# Substitution by substitution: a minibinder against a FeoA-like protein

The target is a ferrous iron transporter FeoA-like domain-containing protein from Flavobacteriaceae: MPTLQNLPLSHAAVVVNFNPDAVPLKLIEMGLIAGAEVKLIQIAPLGDPYLFEISGSYVAIRKELAAQIEVAEVSQLSHE

The starting binder has 77 residues: SMKKRFEKLVKFFRAKFIGGESDEEVRKKKLEPLFDFLSPEVVEYLKKNFSDDAIVDFFEKIANNEELVKLVMKFLQ

Computed backbone of the complex, before any changes:
């Protein structure tokens, strides 16, 4: 299962699952829930942290935390 | 482009750091992309004349002022 750590730069995904005891409550309060859209905005020059946009807010998290959040990439069909 | 790089830098400074970092750790993580954005000559000048805290505080004031961000964007290519 892909995670937020696997999301390519500037790509968006929809949150599928995570263990709520493994993520800080503040991240959930900022909108990290199943079905939420998350976009990878930037990775800091040294490779950590990862900058995401979640529901209009910007959050920076360590790559190890990003790896704990399962996602499905938003796909675009060429013919809908 | 310098505009897109500045926009991402601003978003980095505006972001909520979530993961238990101390304020000092967050400041160090913000300095890295800031110094990557600035020329080496400007970085050297800043490090000689100001503390890391002062540098971060100054850029945070810019990044959190939408009118200043827009003004800077007008002068970037």
């Amino acid at each position: 299962m892909p995670t937020l750590q696997n999301l390519p730069l500037s790509h968006a995904a929809v949150v599928v699952n995570f263990n709520p005891d493994a993520v800080p409550l503040k991240l959930i309060e900022m909108g990290l829930i199943a079905g939420a859209e998350v976009k990878l905005i930037q990775i800091a020059p040294l490779g950590d942290p990862y900058l995401f946009e979640i529901s209009g807010s910007y959050v920076a998290i360590r790559k190890e935390l990003a790896a704990q959040i399962e996602v499905a990439e938003v796909s675009q069909l060429s013919h809908e | 482009s310098m505009k897109k790089r500045f926009e991402k830098l601003v978003k980095f400074f505006r972001a909520k750091f979530i993961g238990g970092e101390s304020d000092e750790e967050v400041r160090k993580k913000k300095l890295e992309p800031l110094f990557d954005f600035l020329s080496p000559e400007v970085v050297e000048y800043l490090k000689k004349n100001f503390s890391d805290d002062a540098i971060v505080d100054f850029f945070e004031k810019i990044a959190n002022n939408e009118e200043l961000v827009k003004l800077v964007m007008k002068f970037l290519q």

The site centers on target strands carrying Q42, L51, Y58 and A60, flanked by a helix bearing K26, L27 and M30 and by loops bearing P45, L46, P49 and R62. The binder's first helix rests on the strands, its second helix meets the P45 loop, and its short strand, residues 16 to 18, forms backbone hydrogen bonds with the target's Y58 and A60.

Each round compares one substitution with the parent sequence, the best design so far. All structures and binding effects are computed, not measured, and may be mistaken.

## Round 1: G20→E

Does G20→E make this binder stickier to the target? Yes, it is predicted to be stickier.

The binder's loop glycine has no steady partner, while glutamate just grazes the target's R62. A negative charge near that arginine plausibly helps even without a salt bridge. E20 is carried forward.

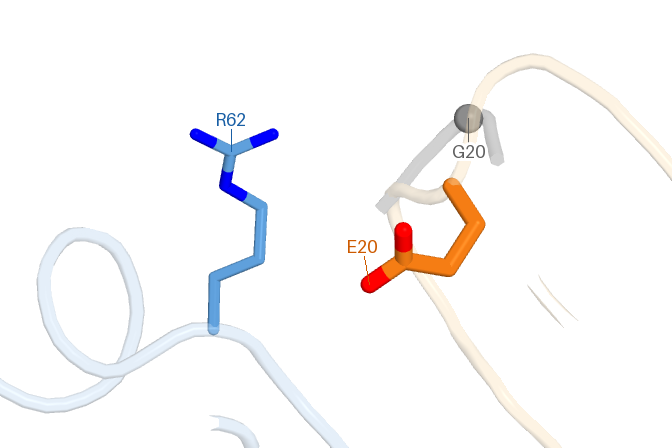
G20→E beside target R62, with the old residue in gray, the new in orange and target residues in blue. Throughout, dashed lines are the polar contacts of just the one model drawn; only those that persist from model to model count as bonds in the text.

## Round 2: K11→L

What is the net effect of K11→L on binding? A predicted net gain.

Lysine and leucine both lie against the target's Y58 from the binder's first helix. Leucine probably suits that aromatic surface because it is compact, branched and uncharged. Elsewhere, binder K29 moves away from the like charge of target R62, and binder P33 leaves target P45. L11 is kept.

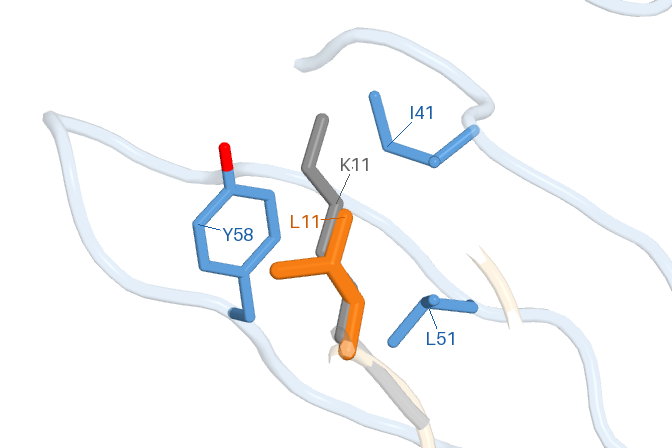
K11→L with target I41, L51 and Y58.

## Round 3: A15→W

If we make A15→W, do we lose affinity? Yes, predicted affinity falls steeply.

Alanine, in the loop before the binder's strand, tucks against target Y58 and V59. With tryptophan, no reliable binding arrangement emerges, which suggests there is too little room for its double ring. A15 stays.

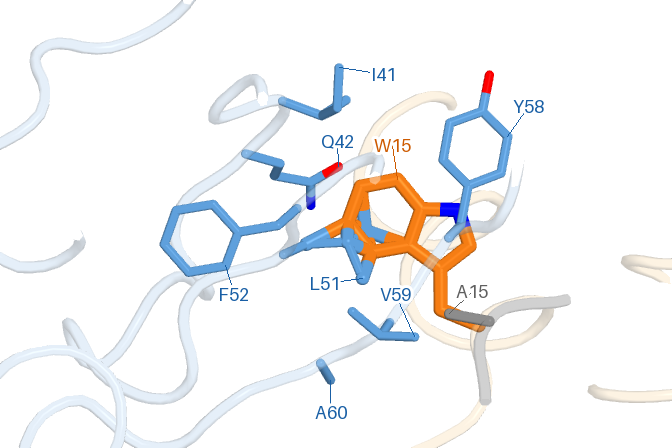
A15→W with target L51, Y58, V59 and their neighbors.

## Round 4: F17→Y

How would you describe the impact of F17→Y on binding? Most likely positive, by the prediction.

Both rings sit on the binder's strand and touch target A60. Elsewhere, binder K8 gains a backbone hydrogen bond to target Q42, while binder A15 and P33 pick up target L51 and P45, respectively. The new hydroxyl has no evident partner, so the benefit may come from how the binder settles. Y17 joins the parent sequence.

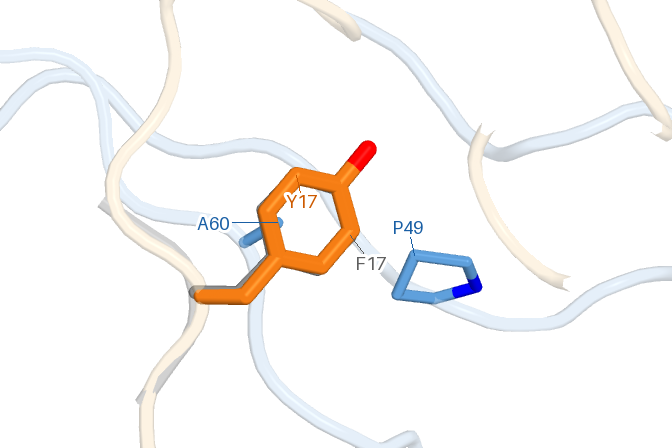
F17→Y near target P49 and A60.

## Round 5: L11→K

Does the binder hold the target better with L11→K? No, modelled binding is worse.

The restored lysine still meets target Y58, but the hydrogen bond from binder K8 to target Q42 disappears, as does binder A15's contact with target L51. This agrees with round 2, and leucine remains.

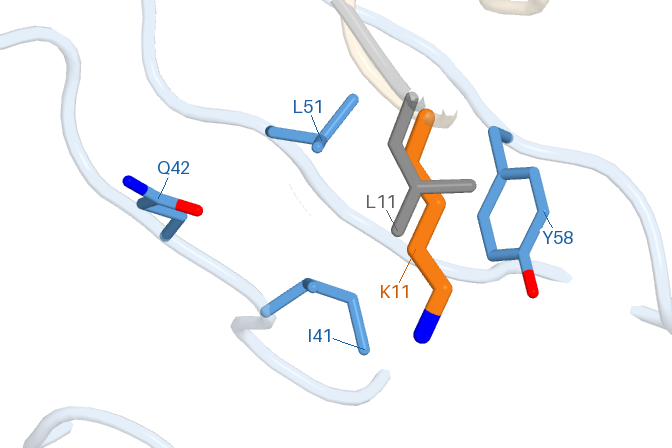
L11→K with target I41, Q42, L51 and Y58.

## Round 6: E32→W

Does the E32→W variant bind more tightly than the parent sequence? No, binding is predicted to weaken.

From the binder's second helix, glutamate touches target P45 and L46 and hydrogen bonds to the backbone of L46. Tryptophan keeps only the packing against L46, and binder A15 loses target L51. Extra bulk apparently cannot replace a well-placed hydrogen bond acceptor. E32 stays.

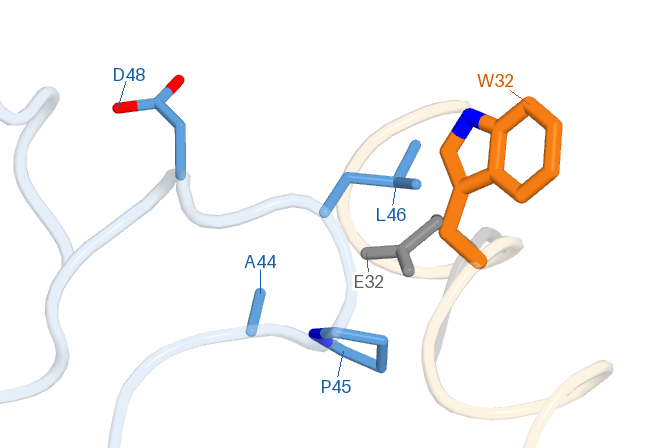
E32→W beside target A44, P45, L46 and D48.

## Round 7: K16→Y

Is the binder stickier with K16→Y? No, it is expected to be far less sticky.

This strand lysine leans on target M30 and pairs its backbone with Y58 and A60. Tyrosine would remove a like charge near target K26, yet the variant cannot be placed with confidence. Perhaps the rigid ring disturbs the strand pairing. K16 is retained.

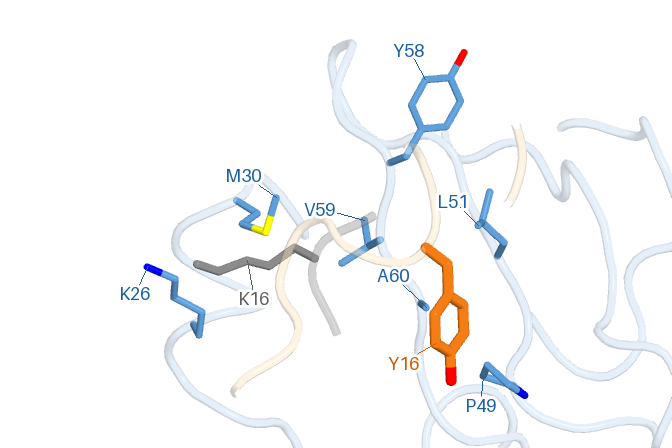
K16→Y laid onto the parent sequence's pose, near target K26, M30, Y58 and A60.

## Round 8: E20→K

What does E20→K do to binding overall? It brings a computed net loss.

The binder's loop glutamate now rests against target R62, whereas lysine finds no lasting contact, plausibly because the positive charges repel. Binder E21 gains a salt bridge to that arginine, but this does not make up the difference. E20 stays.

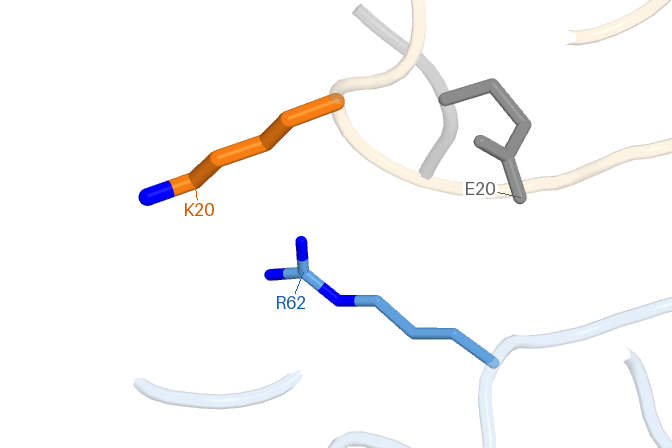
E20→K next to target R62.

## Round 9: Y17→V

Does Y17→V cost affinity? Yes, predicted affinity drops sharply.

Valine still touches target A60, but binder K16 loses its backbone hydrogen bond to target Y58, and binder K29 its salt bridge to target D48. New contacts, including a backbone bond between binder I18 and target R62, do not compensate. An aromatic ring here may help seat the strand. Y17 remains.

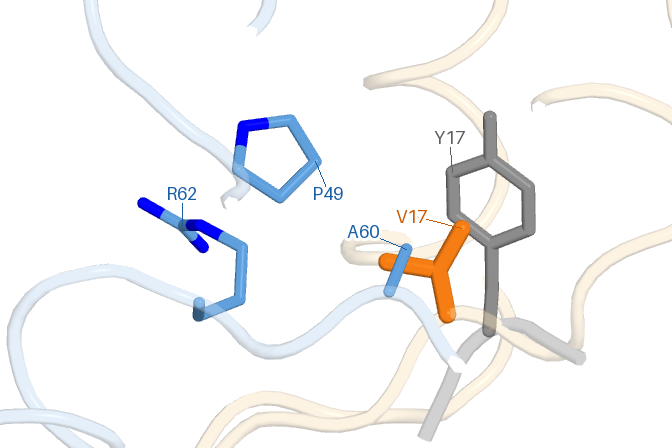
Y17→V with target P49, A60 and R62.

## Round 10: F12→W

What impact does F12→W have on binding? A positive one, the prediction suggests.

From the binder's first helix, phenylalanine touches target Q42, A44 and L51. Tryptophan keeps these and adds I43, P49 and A60, so it seems to cover this largely nonpolar patch more fully. Binder A15 loses some packing and binder K29 its salt bridge to target D48, but W12 is carried forward.

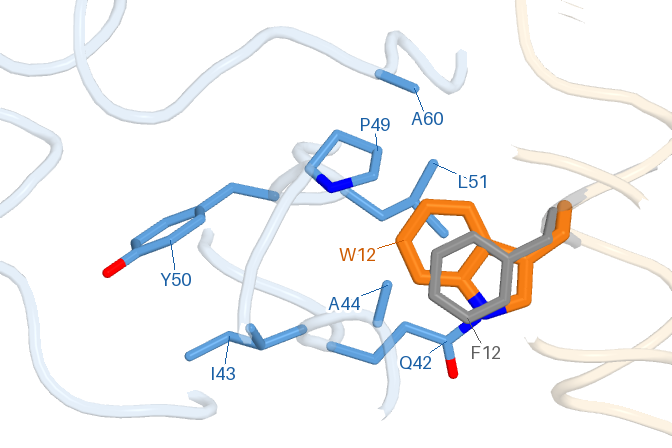
F12→W among target Q42, I43, A44, P49, L51 and A60.

## Round 11: K8→I

Is the target bound better with K8→I? No, modelled binding is about the same.

Isoleucine keeps this first-helix position against target Q42 but drops the backbone hydrogen bond. Elsewhere, binder A15 regains target V59, while binder L11 and P33 lose target L51 and P45. These shifts seem to matter little in sum, and K8 stays.

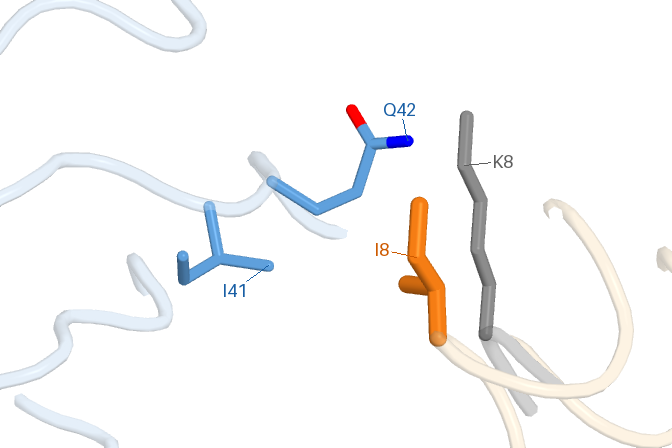
K8→I beside target I41 and Q42.

## Round 12: L11→K

With W12 in the binder, does L11→K tighten binding? No, predicted binding is weaker.

Leucine now touches both L51 and Y58 on the target, while lysine reaches only Y58. Binder W12 gains a hydrogen bond to target Q42, but binder K8 loses its own. The apparent preference for leucine's nonpolar surface persists, so L11 is kept.

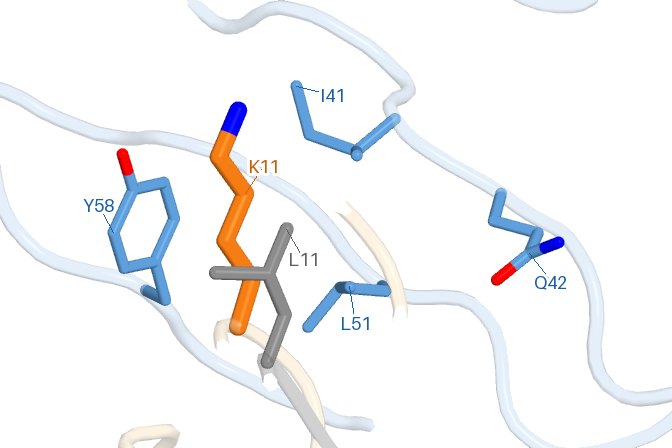
L11→K near target I41, Q42, L51 and Y58.

## Round 13: D36→F

Does D36→F make the binder stickier? No, it is predicted to be about equally sticky.

Both side chains touch target P45 from the binder's second helix. The ring finds no additional partner, which suggests a tolerant position at the rim of the interface. The parent sequence keeps D36.

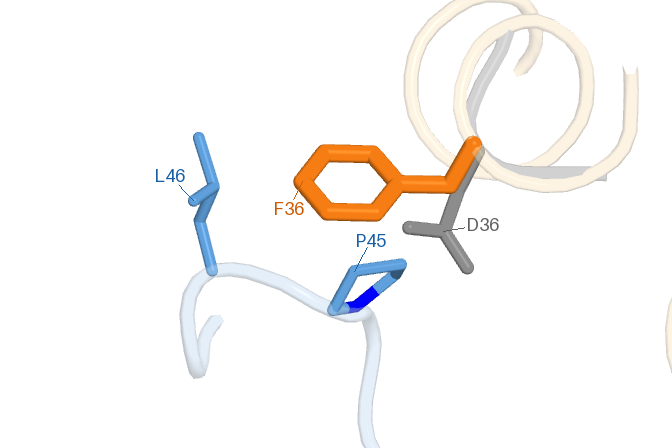
D36→F beside target P45 and L46.

## Round 14: W12→T

What is the net effect of W12→T? A large predicted loss of binding.

The binder's tryptophan spans the target patch from Q42 across to A60, and with threonine no convincing complex emerges. A small polar side chain probably leaves too much of that surface uncovered. W12 stays.

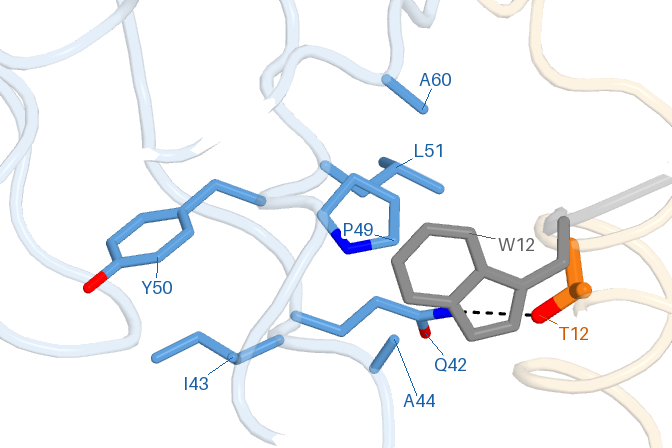
W12→T among target Q42, I43, A44, P49, L51 and A60.

## Round 15: G19→K

If we make G19→K, is affinity lost? Yes, computed affinity falls.

The binder's loop glycine brushes target P24 and R62, while lysine holds no stable contact. Next door, binder I18 trades target M30 for I61. The loop may need glycine's flexibility, or a positive charge may be unwelcome near the arginine. G19 remains.

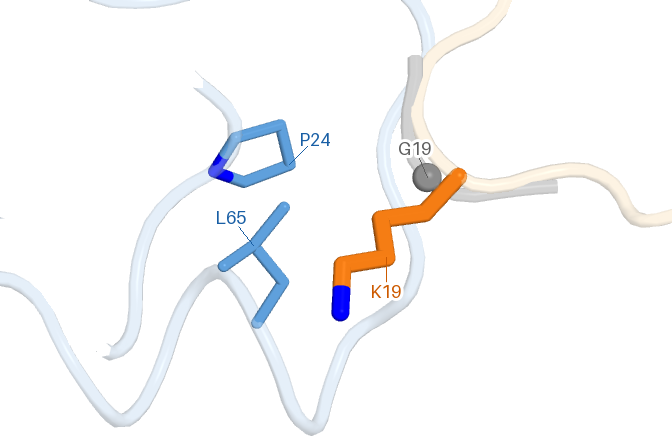
G19→K near target P24 and L65.

## Round 16: L11→F

How does L11→F affect binding? Most likely negatively, according to the prediction.

Phenylalanine keeps the binder's contact with target Y58 but loses the one with L51. Being hydrophobic is apparently not enough, and leucine's branched shape may fit better than a flat ring. L11 stays.

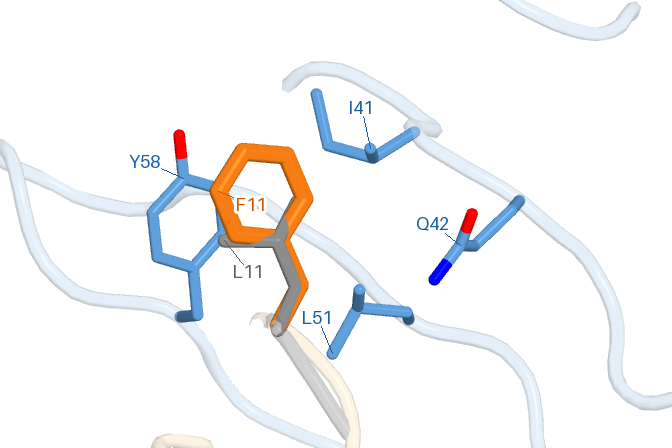
L11→F with target I41, Q42, L51 and Y58.

## What this target wants

The best design carries K11→L/F12→W/F17→Y/G20→E and is predicted to bind far better than the start, with a confidently modelled interface.

Its sequence is: SMKKRFEKLVLWFRAKYIGEESDEEVRKKKLEPLFDFLSPEVVEYLKKNFSDDAIVDFFEKIANNEELVKLVMKFLQ

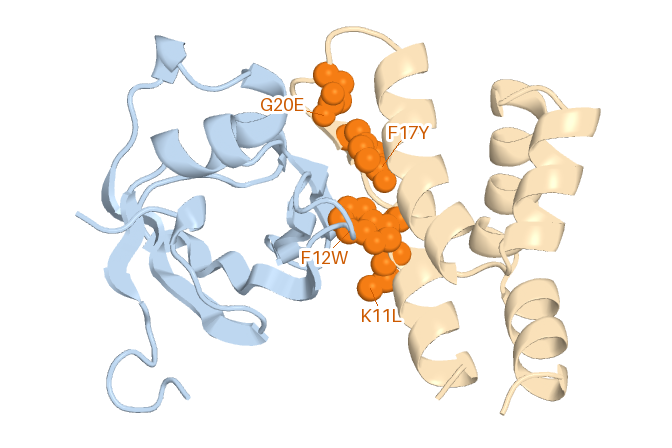
The final complex, with the target pale blue, the binder pale orange and side chains that differ from the start as orange spheres.

The predictions favor a paired strand with closely fitted packing beside it. Binder K16 and I18 make backbone hydrogen bonds to the target strand bearing Y58 and A60, and both also rest on the target's helix. Between them, position 17 does best with an aromatic ring, tyrosine ahead of phenylalanine. On the binder's first helix, tryptophan is favored at 12 to cover the broad patch around target L51, and leucine at 11 to meet target L51 and Y58.

At the edges, the predictions favor glutamate at binder position 20, beside target R62, and at 32, where it bonds to the backbone of target L46. Binder positions 8 and 36 each tolerate the hydrophobic replacement tried, without gain.

The binder substitutions to avoid are bulky rings at 15, 16 and 32, small side chains at 12 and 17, lysine at 11, 19 and 20, and phenylalanine at 11. In these models, extra bulk pays off only where the target seems to have room and surface to receive it.